# Fitting a minibinder to a Flavobacterium protein

How can a binder cover exposed hydrophobic side chains while accommodating the carboxylates and backbone polar groups between them? That is the problem at this site on a carboxypeptidase-like regulatory domain-containing protein from Flavobacterium sp. All structures and outcomes here come from computational prediction, not measurement.

Target sequence: MRNFIFSFLALILIPAYMSGQDIKGKVSDKNGVGIPGAIISAAASRTSTDADFDGNFTIKAKAGETLKITMVGFDALSTKATAGVMSIKLQESKDSELKEVTVIGYGTRKKIDNT

Starting 68-residue minibinder: SPRDEDARAPVRRQIRIIRALVASGKPKDRELARDTAEHLISHFRREGGAVSEELARELEAVLREVNQ

In silico complex, binder last:
Amino acid sequence: MRNFIFSFLALILIPAYMSGQDIKGKVSDKNGVGIPGAIISAAASRTSTDADFDGNFTIKAKAGETLKITMVGFDALSTKATAGVMSIKLQESKDSELKEVTVIGYGTRKKIDNT
Amino acid sequence: SPRDEDARAPVRRQIRIIRALVASGKPKDRELARDTAEHLISHFRREGGAVSEELARELEAVLREVNQ
């Protein structure tokens, strides 16, 4: 009934024991196709990696820390690292200057500048 | 629903986006296109294997377009 000391010690020790482990996962698009070269960053652990040809990754990170996953053409995603095999789905970017700036940006600029 | 596409399809999408960034005419977009192409080339060279080397060569041709 007096478990506050054990609970407090457990909270203190758990973060220390969870310092750096292999966090594994797959980064895929909405159709489940792996995204090669997607960048996974764990800022708190100061580590990063990229997804392989099939979208699989392994990164040294602490469970519960924020991972940021980025790739051109997809919205950046922030999610919490988990100890199991993560399944991360990126959403394709909406039309924007930095994401899918394709025909709208090029065509409009060309017509305006073309005399 | 997912389609039965090979692993090359995401790379072709990335190549289309790189080319669109260059075509926008903005210096910031050209820099992003260059950085992305260089990242993917380095990635596929590290992966190794016939498909990865084929993709790296295709991306190198795209990088030459970016640098023009």

The target offers nonpolar surface at Pro36, Phe53, Met71 and Val72, alongside acidic Asp50 and Asp52. The binder meets it mainly with helices 1 and 2. Below, residues belong to the binder unless assigned to the target, and each mutant is made from the current lead, initially the starting design.

## Mutant 1

Q: How does predicted affinity change with R3P/H43F?

A: It rises, and both edits carry forward. On helix 2, His43 hydrogen-bonds to target Asp50 and the backbone of target Ala51. Phe43 gives up those bonds but reaches target Pro36 and Phe53, plausibly a better nonpolar match. Position 3 makes no stable contact either way, though the edits are not separated.

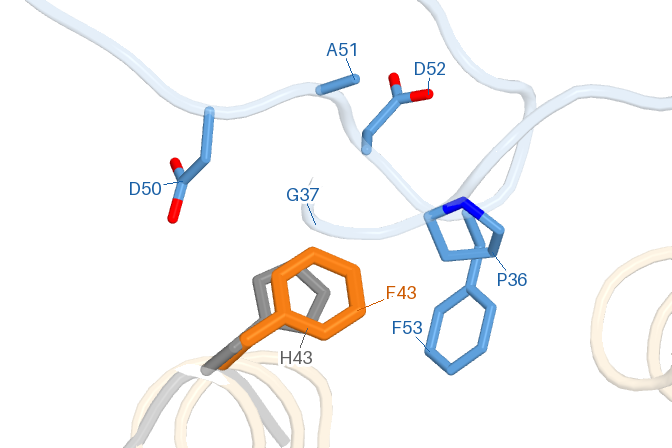
H43F near target Pro36, Asp50 and Phe53, with the old binder overlaid on the new pose: old side chain gray, new orange, target residues blue. The close-ups each come from a single predicted structure, whose polar contacts are dashed; the text goes by what most predictions agree on, which may be fewer bonds.

## Mutant 2

Q: Would V11Y/L21R be a gain or a loss for predicted binding?

A: A large loss, so the current lead stays. On helix 1, Val11 rests against target Pro36 and Leu21 grazes target Val72. The mutant cannot be placed reliably, leaving it unclear whether tyrosine's bulk or arginine's charge is responsible.

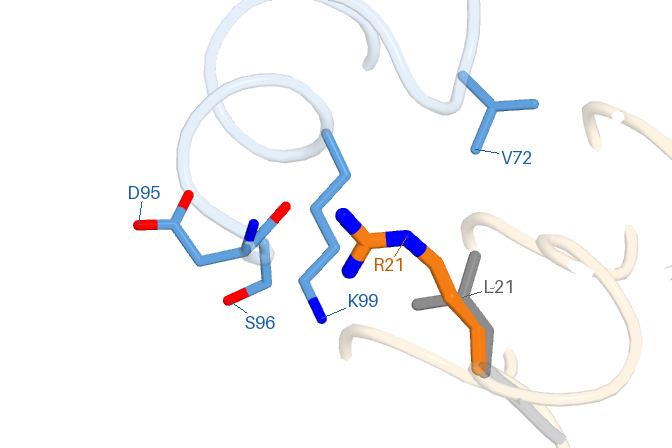
L21R overlaid on the earlier pose, near target Val72, Asp95, Ser96 and Lys99.

## Mutant 3

Q: How does D6N fare against the current lead?

A: It is predicted to fare better and is kept. Neither side chain at this helix 1 position holds a target contact, so contacts do not explain the gain. Removing negative charge may help near an acidic site.

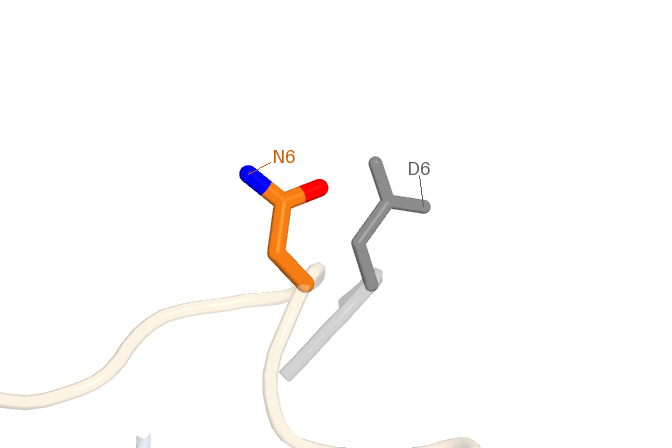
D6N, with no target residue close enough to draw.

## Mutant 4

Q: After H39V/F43R, is the binder expected to attach better?

A: No, far less well, and both edits are dropped. His39 hydrogen-bonds to the backbone of target Gly37, while Phe43 covers the patch around target Pro36 and Phe53. No dependable pose emerges, but valine's side chain cannot make that bond, and arginine may be costly to bury even beside aspartates.

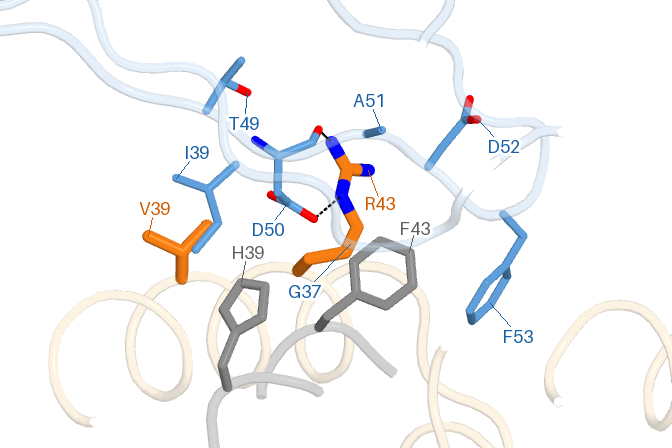
H39V/F43R beside target Gly37, Ile39, Asp50, Asp52 and Phe53.

## Mutant 5

Q: Would E47P be preferred over the current lead?

A: No, the current lead is predicted to bind far better. Glu47 lies against target Phe53; proline loses that contact, the pose shifts, and Gln14 loses its hydrogen bond to the backbone of target Pro36. Lacking an amide hydrogen, proline may distort helix 2.

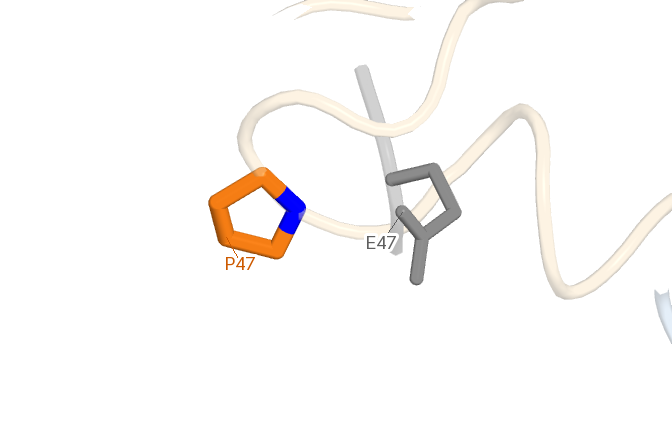
E47P, with the old binder overlaid on the new pose and no target residue close enough to draw.

## Mutant 6

Q: What does D4E do to predicted affinity?

A: Predicted affinity rises, and the edit stays. Asp4 has no lasting contact, whereas Glu4 reaches target Phe53, probably through its extra methylene. The binder shifts, bringing Pro3 against target Asp54 and Ala7 against target Pro36.

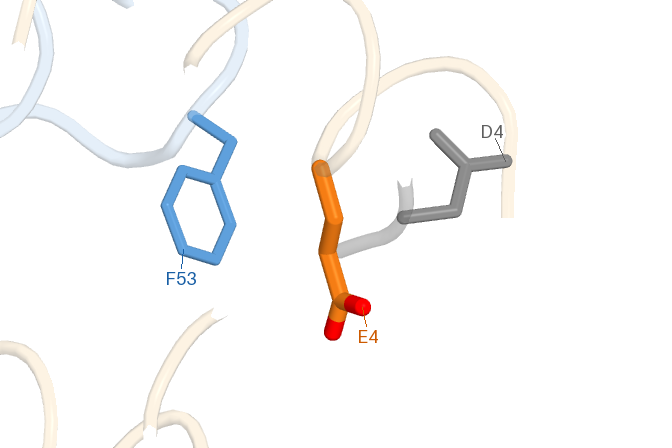
D4E beside target Phe53.

## Mutant 7

Q: Is Q14T/F44Y a gain or a loss for modelled binding?

A: A large loss; neither edit is kept. Thr14 still touches target Met71 but loses glutamine's contact with target Val72 and its bond to the backbone of target Pro36. Tyr44 meets target Phe53 as Phe44 does. Threonine's short reach is a plausible cause, though the added tyrosine hydroxyl could also matter.

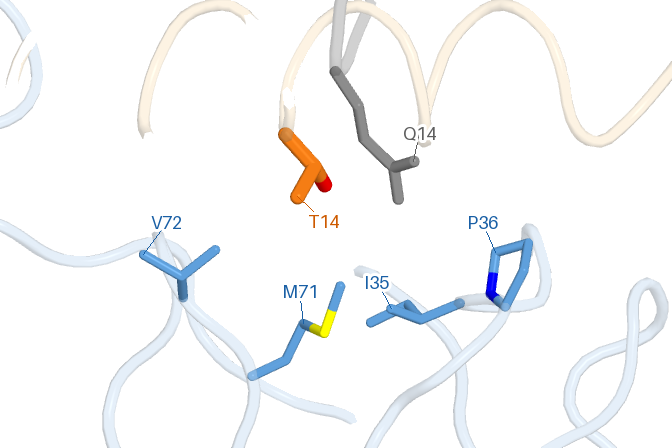
Q14T near target Ile35, Pro36, Met71 and Val72.

## Mutant 8

Q: How does P10F/Q14R compare with the current lead?

A: It fares better in the prediction and takes over. Pro10 touches only target Pro36, while Phe10 also covers target Ile35 and Met71. Arg14 reaches target Phe74 and hydrogen-bonds to the target backbone at Val72 instead of Pro36. These larger helix 1 side chains apparently outweigh the contacts that Pro3, Glu4 and Ala7 lose as the pose shifts.

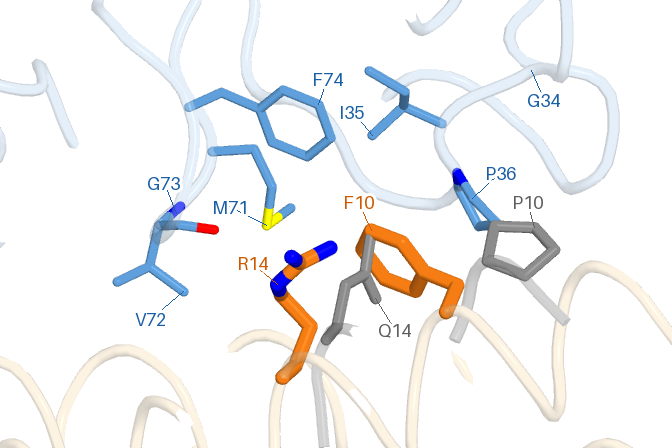
P10F/Q14R among target Ile35, Pro36, Met71, Val72 and Phe74.

## Mutant 9

Q: With E47K, is the binder predicted to attach better?

A: No, less well, so the current lead stands. Both side chains lie against target Phe53, and helix 1 even gains contacts with target Ser96 and Lys99. The contacts do not explain why this charge reversal loses.

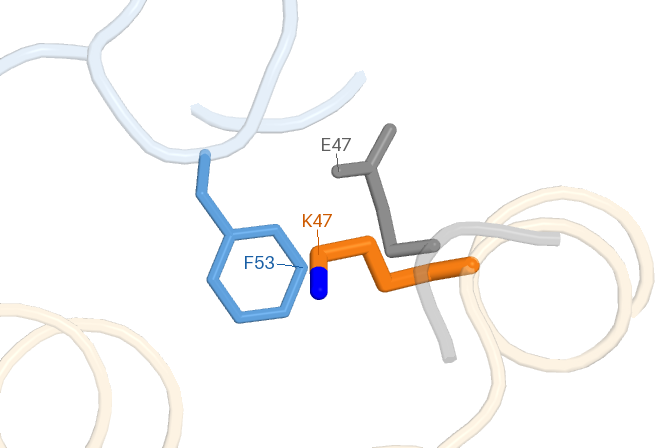
E47K beside target Phe53.

## Mutant 10

Q: Would L32K/R46Q be preferred for engaging the target?

A: No, the current lead has far better predicted binding. Lys32 loses leucine's hydrophobic contact with target Val72, and neutral Gln46 loses arginine's salt bridge to target Asp50. Either loss could loosen helix 2.

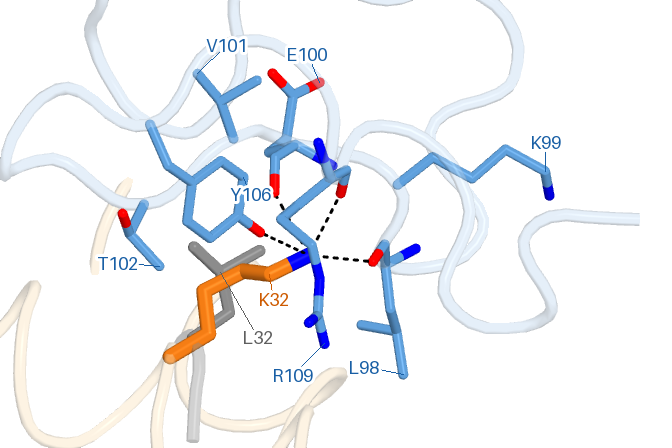
L32K with target Leu98, Lys99, Glu100, Tyr106 and Arg109.

## Mutant 11

Q: How does predicted affinity respond to D29S/F43Y?

A: It falls sharply, and both edits are discarded. Position 29, on helix 2, only brushes target Lys99 before and after. Tyr43 keeps phenylalanine's contacts and adds hydrogen bonds to the backbone of target Ala51 and Phe53. The contacts leave the fall unexplained; burying a hydroxyl or removing a charge near that lysine might contribute.

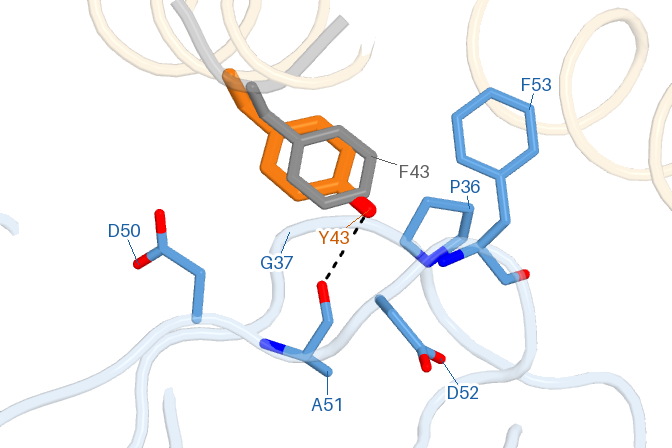
F43Y near target Pro36, Asp50, Ala51 and Phe53.

## Mutant 12

Q: Would T36Q/E47K bring a gain or a loss in computed binding?

A: A gain, and both edits carry forward. The longer Gln36 extends threonine's contact with target Val72 to target Gly73, while position 47 stays against target Phe53. The pose shifts: Pro3 and Glu4 regain contacts and Asn6 bonds to the backbone of target Gly34, but target Val72 loses its Arg14 bond and Leu32 contact. Since E47K alone loses, T36Q likely supplies the benefit, alone or jointly.

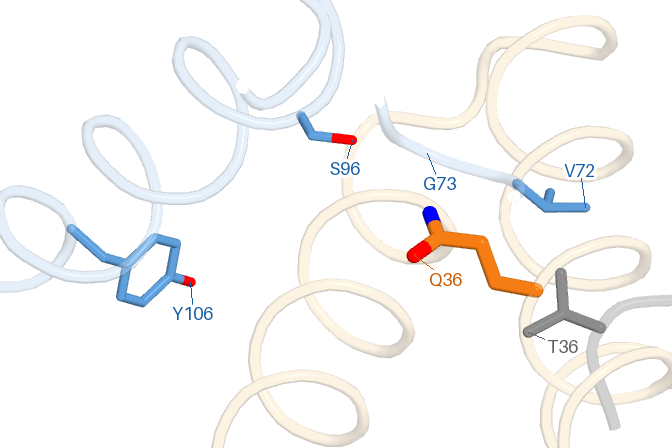
T36Q near target Val72, Gly73, Ser96 and Tyr106.

## Mutant 13

Q: How does A7R/F43H fare against the current lead?

A: It is predicted to fare worse and is set aside. Arg7 touches target Phe53 as alanine does. His43 hydrogen-bonds to target Asp50 and Gly37 but leaves target Pro36 and Phe53, and the shifted pose costs contacts at Pro3, Glu4 and Asn6. As in mutant 1, nonpolar coverage seems preferable here, though Arg7 may share the blame.

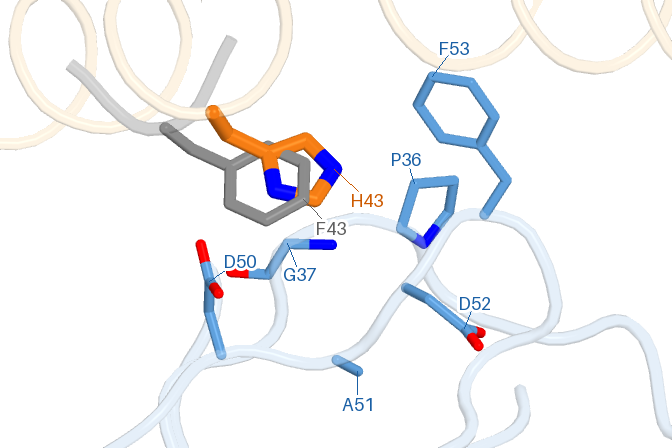
F43H near target Pro36, Gly37, Asp50 and Phe53.

## Mutant 14

Q: After L40N, is the binder expected to attach better?

A: No, about as before, so the current lead stays. Leu40, on helix 2, leans on target Met71, whereas polar Asn40 only skims target Pro36 and Met71. Phe10, His39 and Phe43 also shed some contact, apparently at little cost.

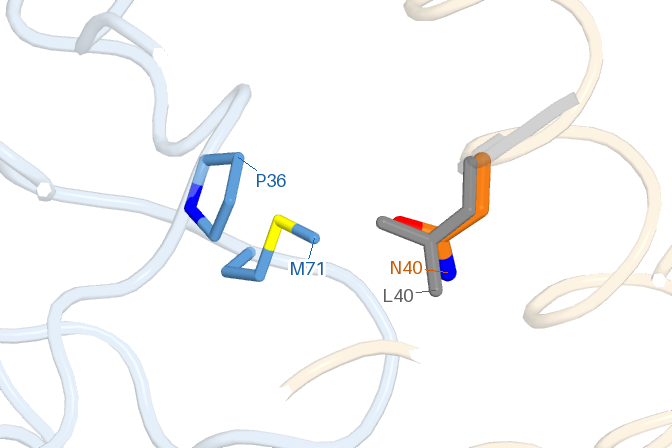
L40N beside target Pro36 and Met71.

## Mutant 15

Q: Would F10I be preferred over the current lead?

A: No, the current lead is modelled to bind far better. Phe10 spans target Val33, Ile35, Pro36, Met71 and Phe74; Ile10 retains only target Val33 and Pro36. The pose shifts and Asn6 loses its bonds to the target backbone. This lone edit suggests that hydrophobicity is insufficient without the ring's reach.

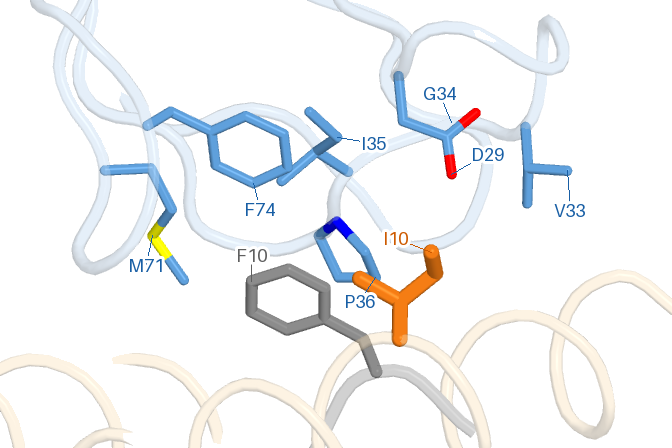
F10I among target Val33, Ile35, Pro36, Met71 and Phe74.

## Mutant 16

Q: What happens to predicted affinity with L21F/D35E?

A: It holds steady, and the edits are not adopted. Phe21 adds target Asp95 and Ser96 to leucine's contact with target Lys99, but Ile17 and Ser24 lose contacts nearby. Position 35 grazes target Val72 either way. A ring may have little to gain on such polar surface.

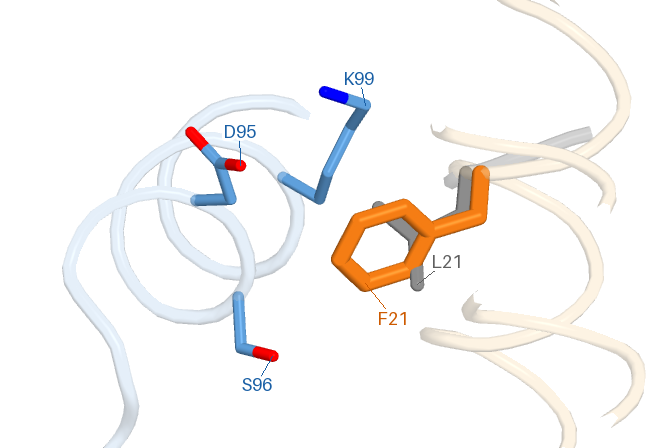
L21F beside target Asp95, Ser96 and Lys99.

## What this target wants

The best design is mutant 12, which carries R3P/D4E/D6N/P10F/Q14R/T36Q/H43F/E47K. Its interface is confidently modelled, and its predicted binding is far better than the starting design's.

Final sequence: SPPEENARAFVRRRIRIIRALVASGKPKDRELARDQAEHLISFFRRKGGAVSEELARELEAVLREVNQ

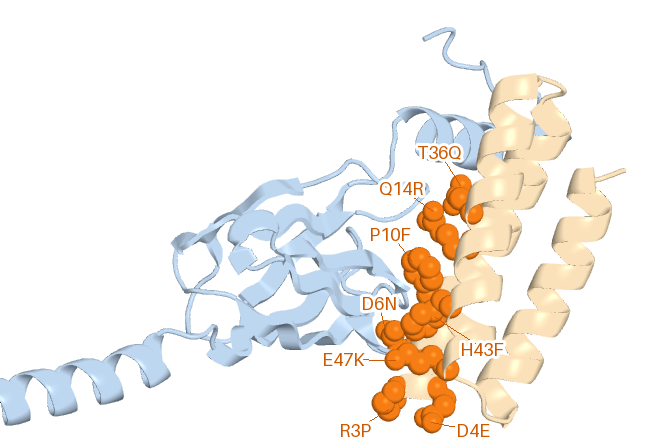
The final complex, with the target pale blue, the binder pale orange and side chains that differ from the start as orange spheres.

The predictions favor phenylalanine at binder position 10, over the target patch around Ile35, Pro36 and Met71, and at position 43, against target Pro36 and Phe53. The evidence is more direct for position 10, since 43 never changes alone.

Around these rings, they favor Glu4 reaching target Phe53, neutral Asn6 near the target backbone, and long polar side chains at 14 and 36; in the final design, Arg14 pairs with target Glu92. His39, Leu32 and Arg46 appear worth keeping, on evidence from paired edits, while positions 21, 35 and 40 tolerate the changes tried.

The predictions disfavor isoleucine at 10, proline at 47, and lysine at 47 without Gln36. Mutants that shorten position 14 or put a more polar group at 43 also lose, the latter even when they add hydrogen bonds.